Side-chain substitutions in a nanobody against an Olsenella PTS EIIA domain

The target is a PTS EIIA type-1 domain-containing protein from Olsenella, possibly a single domain of it: MFTGAQRAEEPDPLQILSPATGRVVRMADIPNPVFSEGMMGVSVGVWPDDDEVRCPVDGTVTVAMPHAYGISTSGGVEVIVHVGVDTVEMRGEGFDVRVAKGRRVLAGQTLVRVDRGKVAQAGYPDVVILAVSNTDELISSGRAVREVAPAQVTAGDVLMEVTL

The starting binder is a nanobody of 122 residues: QVQLVESGGGSVQPGESLRLSCQASGRLDSFVAVAWYRQAPGKQRELVARITSGGTIKYGDSAWGRFTISRDNTRNTVYLQMTSLNVEDTAVYYCNGAKLLSKVVLLIYSYWGRGTQVTVSS

Folding the sequences together gives this model.
């Protein structure tokens, strides 16, 4: 299980928080094969109960599009929050983006407020998808990426962990 | 543009069988995977079955032991053979295929059919 040459310098596990409140959907059941087949790394979905999508980790925003956000942690974990399925087709309509590329963000901070009524009217699933996009790199360096959530979460509950 | 068109839905009695078809207008194997999902009234969409371009198959919990997914690349068609149908299988069944167009700007595009209704009632 561990230990490097120096105990005090062992990386702490990273807890990745749920960006949404709602029902958890396991990776295989995400209604998009790119995520459910693991092309974006270990992934989990949350069918949301409200309109707020929150940052899952402390880090720096690497991508900020209305429907999708990338965040890089200081520990080298790269996380994606993808809002809905095919919502890129909405071209930002109904998305009140609260962050920008290059900005520092904290876990729990709002990334975007989503008018789920408009998403539904456009005919798209509103599932919020969380992925660790550099899963393969982390595994090759000796880390593990795991989904740990129960069937129902509140935003800010632990949804995934990256461990040594 | 690639389109996915479902057919084969209808009304049947409990215990009967149906075969659904999803026909792609372009190359079927250009998708990462093709899948069947279903959505019953008042429920969220759920995976029924998925087949990858390499032929790997996964079934959702509701399909266990009763449904078979297959594909025919020469006809650009994915099939869902459903047997031993019961009332709980009543739903709109959707075909889905997805592509990863750009990982750098997080551009993922999926293709959904319009769905085909399956109704199981006595």
């Amino acid at each position: 299980m561990f230990t490097g040459a120096q105990r005090a310098e062992e990386p702490d596990p990273l807890q990745i928080l749920s960006p949404a409140t709602g029902r958890v959907v396991r990776m295989a059941d995400i209604p998009n094969p790119v995520f459910s087949e693991g092309m974006m790394g270990v992934s989990v979905g949350v069918w949301p109960d409200d309109d707020e999508v929150r940052c899952p980790v402390d880090g720096t925003v690497t991508v900020a599009m209305p429907h999708a956000y990338g965040i890089s942690t200081s520990g080298g974990v790269e996380v994606i929050v993808h809002v809905g399925v095919d919502t890129v087709e909405m071209r930002g309509e109904g998305f009140d983006v609260r962050v920008a590329k290059g900005r520092r963000v904290l876990a729990g901070q709002t990334l975007v407020r989503v008018d789920r009524g408009k998403v539904a009217q456009a005919g798209y699933p509103d599932v919020v998808i969380l992925a660790v996009s550099n899963t393969d790199e982390l595994i090759s360096s000796g880390r593990a990426v795991r989904e740990v959530a129960p069937a129902q979460v509140t935003a800010g509950d632990v949804l995934m962990e990256v461990t040594l | 543009q690639v389109q996915l068109v479902e057919s084969g839905g209808g009304s049947v009695q409990p215990g009967e069988s149906l075969r659904l078809s999803c026909q792609a207008s372009g190359r079927l194997d250009s998708f990462v995977a093709v899948a069947w999902y279903r959505q019953a009234p008042g429920k969220q969409r759920e995976l029924v079955a998925r087949i990858t371009s390499g032929g790997t198959i996964k079934y959702g919990d509701s399909a266990w032991g009763r449904f078979t997914i297959s594909r025919d690349n020469t006809r650009n068609t994915v099939y869902l053979q459903m047997t031993s149908l019961n009332v709980e299988d009543t739903a709109v069944y959707y075909c889905n295929g997805a592509k990863l167009l750009s990982k750098v700007v997080l551009l993922i595009y999926s293709y959904w059919g319009r769905g085909t209704q399956v109704t199981v009632s006595s």

The site on the target includes helical residues Pro33 to Glu37, Val88 and Glu89, a largely nonpolar strand surface including Val63, Met65, Ala68, Tyr69 and Ile80, and loop residues such as Met39, His67 and Asp86. Both chains are numbered sequentially, without an antibody numbering scheme. All structures and binding effects here are computed and await experimental testing.

Every substitution is in the binder. Each design is built from and compared with the reference, the best design so far, which is initially the starting nanobody.

We begin in CDR3 with leucine 100 to phenylalanine and leucine 106 to aspartate. Predicted binding is greatly weakened. In the reference, Leu100 rests on the target's Val34 and Met40, and Leu106 on its Val63, Ala68, Tyr69 and Ile80. The variant has no reliable pose, so its contacts are unknown. Burying a charge in that nonpolar patch is probably costly, though the bulkier phenylalanine may contribute.

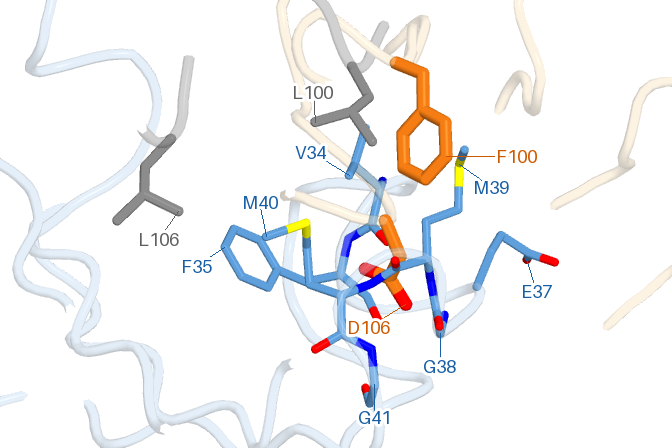
Leucine 100 to phenylalanine and leucine 106 to aspartate, overlaid on the earlier pose near target Val34 and Met40, with old side chains gray, new ones orange and target residues blue. In every panel, a dashed line is a polar contact in that particular model; a bond that most other predictions lack is treated as absent in the text.

The binder bearing leucine 106 to phenylalanine and isoleucine 108 to valine is predicted to underperform the reference. Ile108 normally lies against the target's Val34, Phe35 and Met40. Both replacements are hydrophobic, yet the pose becomes uncertain. Shape may matter, since a rigid ring could crowd one patch while valine underfills the other.

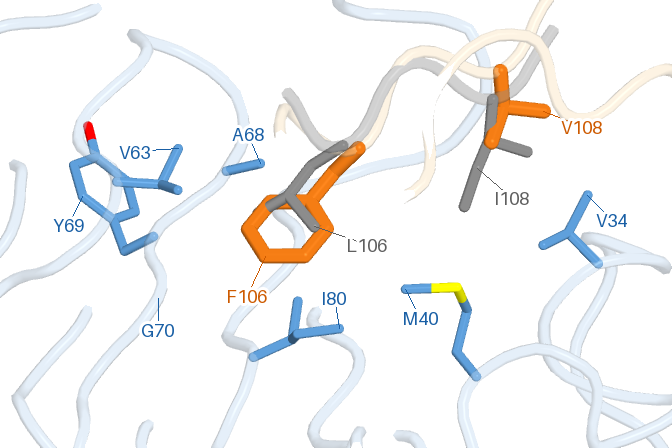
Leucine 106 to phenylalanine and isoleucine 108 to valine, with target Val34, Met40, Val63, Ala68, Tyr69 and Ile80.

After threonine 52 to leucine and serine 110 to threonine, the binder is expected to hold the target more tightly. In CDR2, Thr52 only grazes the target's Glu37, whereas leucine packs against it. Thr110 keeps both of serine's hydrogen bonds to the target's Asp86, one through the backbone, and adds packing there. Either could help by enlarging the contact without sacrificing a bond. This becomes the reference.

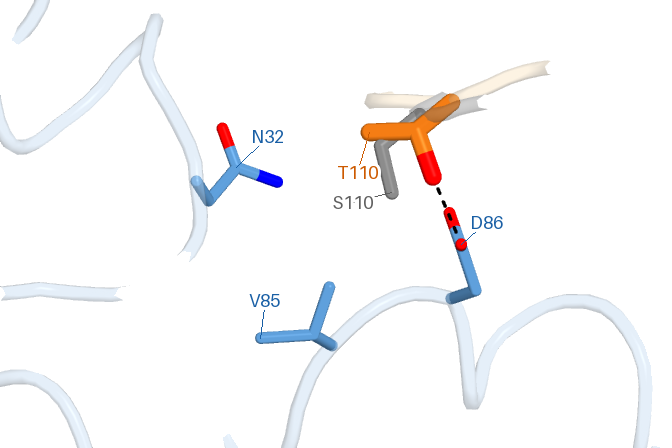
Serine 110 to threonine, with target Asn32, Val85 and Asp86.

With alanine 33 to aspartate and leucine 52 to tyrosine, the prediction is much weaker binding. No dependable pose emerges. Ala33, in CDR1, sits against the target's Pro33, which offers a carboxylate no partner, and tyrosine may be too large for leucine's place beside the target's Glu37.

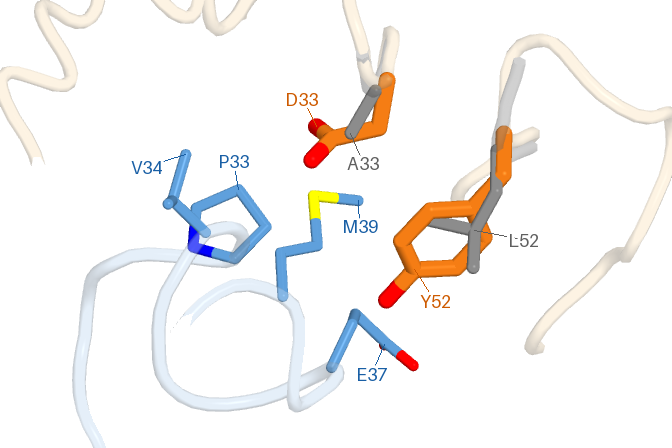
Alanine 33 to aspartate and leucine 52 to tyrosine, overlaid on the earlier pose with target Pro33, Val34, Glu37 and Met39.

The design carrying valine 104 to tryptophan and valine 105 to isoleucine falls far below the reference in the prediction. Both valines brush the target's Val63, and Val105 also its Met65. Such light contacts do little to explain why the variant cannot be placed confidently, though tryptophan might disturb the loop.

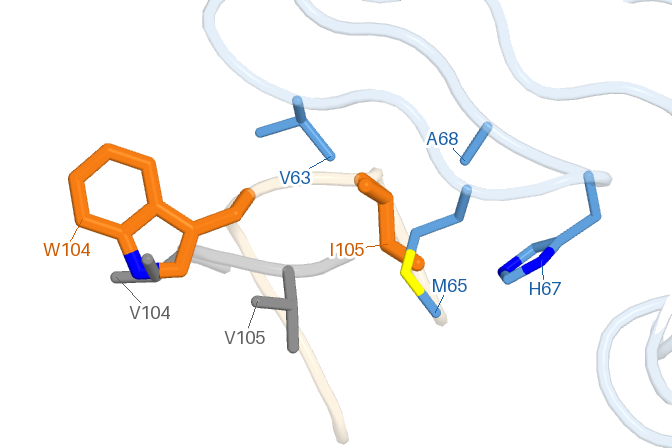
Valine 104 to tryptophan and valine 105 to isoleucine, overlaid on the earlier pose with target Val63, Met65, His67 and Ala68.

After arginine 50 to leucine and leucine 52 to phenylalanine, the modelled hold is far looser, and the pose is unresolved. Arg50 packs against the target's Pro33 and Glu37 and forms a salt bridge with the latter. Leucine cannot supply that charge, and an aromatic ring at 52 may again fit poorly.

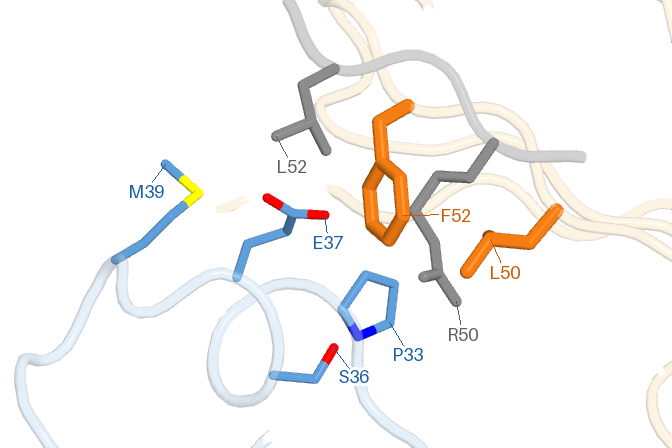
Arginine 50 to leucine and leucine 52 to phenylalanine, with target Pro33, Ser36, Glu37 and Met39.

For alanine 33 to serine and threonine 110 to serine, computed binding drops sharply, with no trustworthy pose. Serine at 110 bonded to the target's Asp86 in the starting design, so suspicion falls more on the new hydroxyl beside the target's Pro33. The pairing prevents a firm assignment.

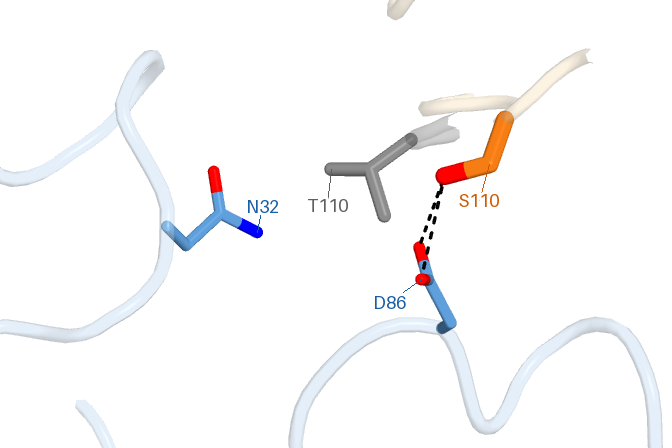
Threonine 110 to serine, with target Asn32 and Asp86.

The binder bearing leucine 100 to isoleucine and tyrosine 109 to arginine is predicted to outperform the reference. Arg109 retains tyrosine's packing on the target's Val88 and Glu89 and adds a salt bridge to Glu89, a plausible source of the gain. Ile100 keeps the target's Val34 but leaves its Met40. Elsewhere, Val105 settles against the target's Met65 and Leu107 against its Val88, while Lys103 loses contact with its Met39 and Met40. The loop appears to shift as a whole. Both substitutions are carried forward.

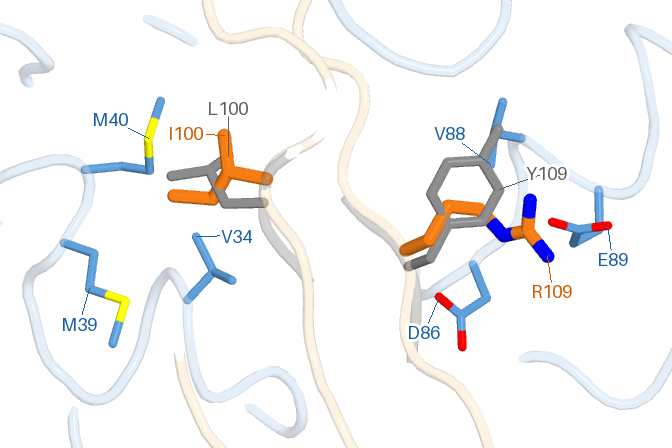
Leucine 100 to isoleucine and tyrosine 109 to arginine, with target Val34, Met39, Met40, Asp86, Val88 and Glu89.

After isoleucine 100 to leucine and threonine 110 to isoleucine, the binder is expected to hold much more loosely. Its pose is undetermined. Leucine at 100 reached the target's Val34 in earlier references, so the likelier problem is position 110, where isoleucine has no hydroxyl to offer the target's Asp86.

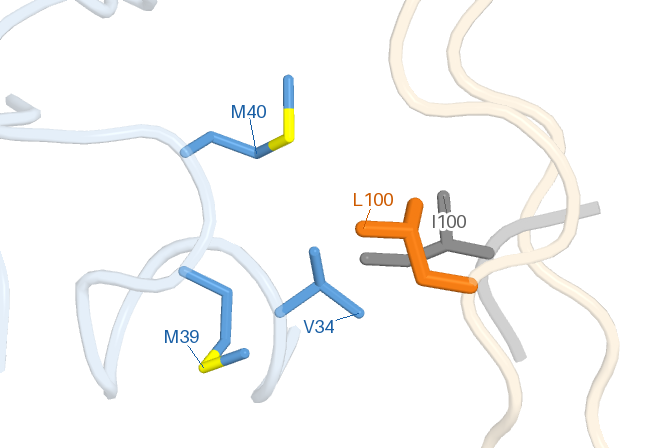
Isoleucine 100 to leucine, with target Val34, Met39 and Met40.

With leucine 52 to threonine and arginine 109 to tyrosine, predicted binding is greatly reduced. These reversions remove the leucine now packed against the target's Glu37 and Met39, and the charge paired with its Glu89. That may account for a decline, but not for the absence of a reliable pose, since the starting design has both residues.

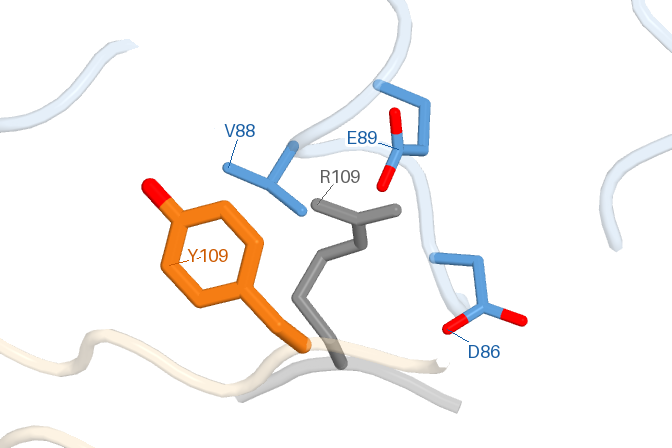
Arginine 109 to tyrosine, with target Asp86, Val88 and Glu89.

The design carrying isoleucine 100 to alanine and leucine 107 to threonine is computed to do far worse than the reference. The original side chains cover the target's Val34 and Val88, respectively. No clear pose remains, perhaps because both replacements offer less nonpolar surface.

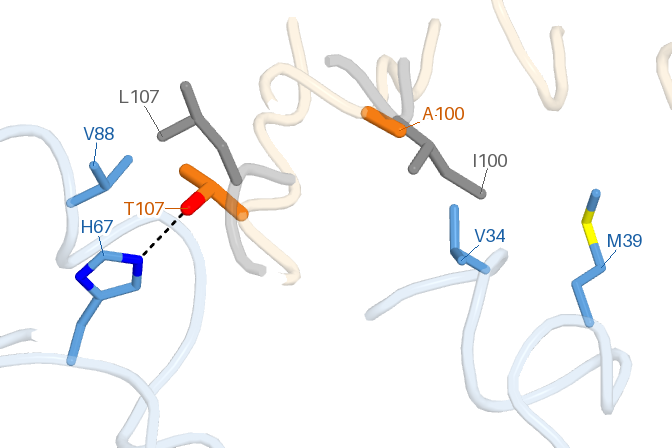
Isoleucine 100 to alanine and leucine 107 to threonine, with target Val34, Met39, His67 and Val88.

After arginine 50 to valine and valine 105 to isoleucine, the modelled hold is looser. Val50 still touches the target's Glu37, but the salt bridge and the contact with its Pro33 disappear. Ile105 meets the target's Met65 just as valine does, so losing the arginine is the more likely cause.

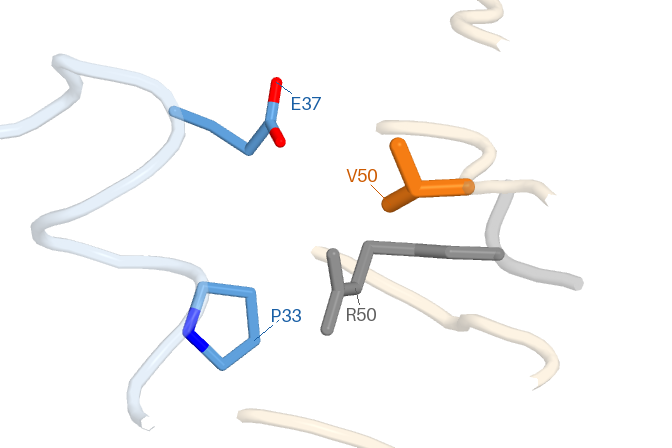
Arginine 50 to valine, with target Pro33 and Glu37.

For lysine 58 to arginine and leucine 107 to proline, the prediction is a large loss of binding, without a credible pose. Lys58 forms a second salt bridge to the target's Glu37, which arginine could in principle preserve. Proline seems more disruptive, as it constrains the backbone and removes the leucine lying on the target's Val88.

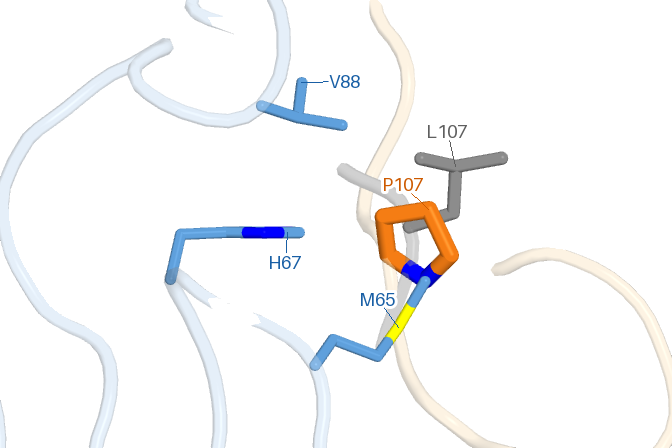
Leucine 107 to proline, with target Met65, His67 and Val88.

The binder bearing valine 32 to isoleucine and leucine 106 to valine is predicted to underperform the reference by a wide margin. Val32 contacts the target's Met39, while Leu106 fills its nonpolar strand patch and makes a backbone hydrogen bond to its His67. The new pose is uncertain. Valine may be too short for that patch, or isoleucine may crowd the methionine.

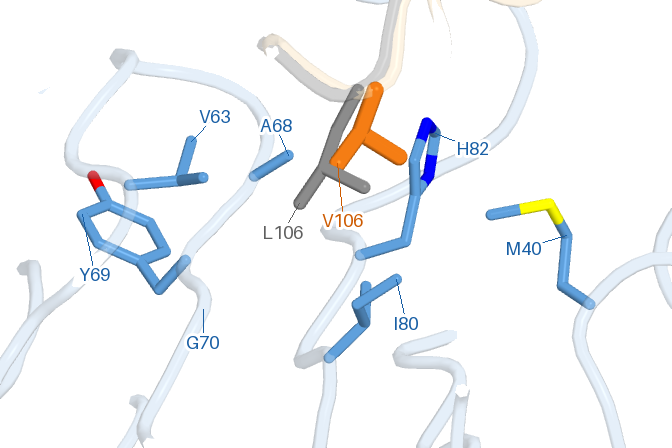
Leucine 106 to valine, with target Met40, Val63, Ala68, Tyr69, Gly70, Ile80 and His82.

After valine 105 to glutamate and leucine 107 to isoleucine, the binder is expected to hold more tightly. Position 105 still packs against the target's Met65, and 107 against its Val88, so the contacts do not explain the gain. Glutamate may pack through its methylenes while leaving its charge in solvent. Both substitutions enter the reference.

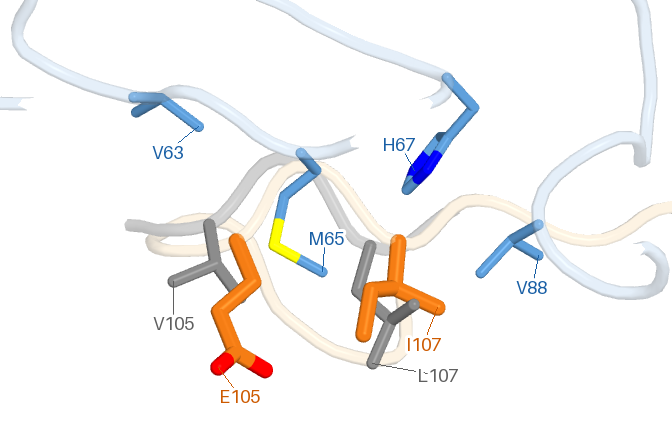
Valine 105 to glutamate and leucine 107 to isoleucine, with target Val63, Met65, His67 and Val88.

This design is the best overall, with a confidently modelled interface and far better predicted binding than the start. It carries the substitutions Leu52, Ile100, Glu105, Ile107, Arg109 and Thr110: QVQLVESGGGSVQPGESLRLSCQASGRLDSFVAVAWYRQAPGKQRELVARILSGGTIKYGDSAWGRFTISRDNTRNTVYLQMTSLNVEDTAVYYCNGAKILSKVELIIRTYWGRGTQVTVSS

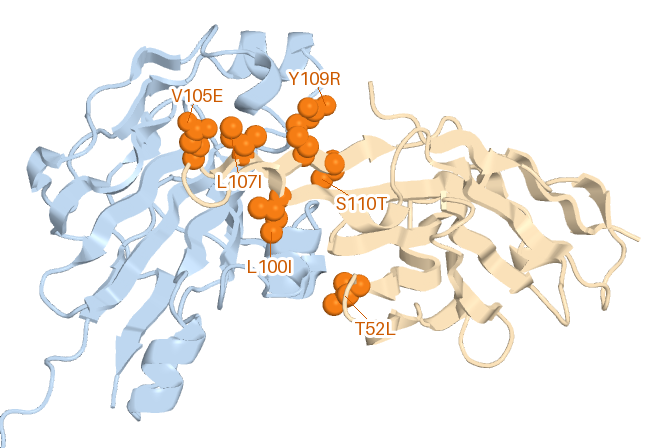
The final complex, with the target pale blue, the binder pale orange and side chains that differ from the start as orange spheres.

Because substitutions come in pairs, preferences at individual positions remain inferences. The predictions favor polar partners for three acidic target residues: the binder's Arg50 and Lys58 for Glu37, its Arg109 for Glu89, and its Thr110 for Asp86.

They also favor closely fitted aliphatic side chains. The binder's Leu106 covers the target's Val63, Ala68 and Ile80, Ile100 and Ile108 its Val34 and Phe35 region, Ile107 its Val88, and Leu52 its Glu37 and Met39. Alanine at binder position 33 suits the target's Pro33, and position 105 accepts glutamate beside the target's Met65.

The predictions argue against aromatic bulk at binder positions 52, 100, 104 and 106, polar side chains at 33 and 106, shorter ones at 100 and 106 to 108, proline at 107, and losing the charge at 50 or the hydroxyl at 110.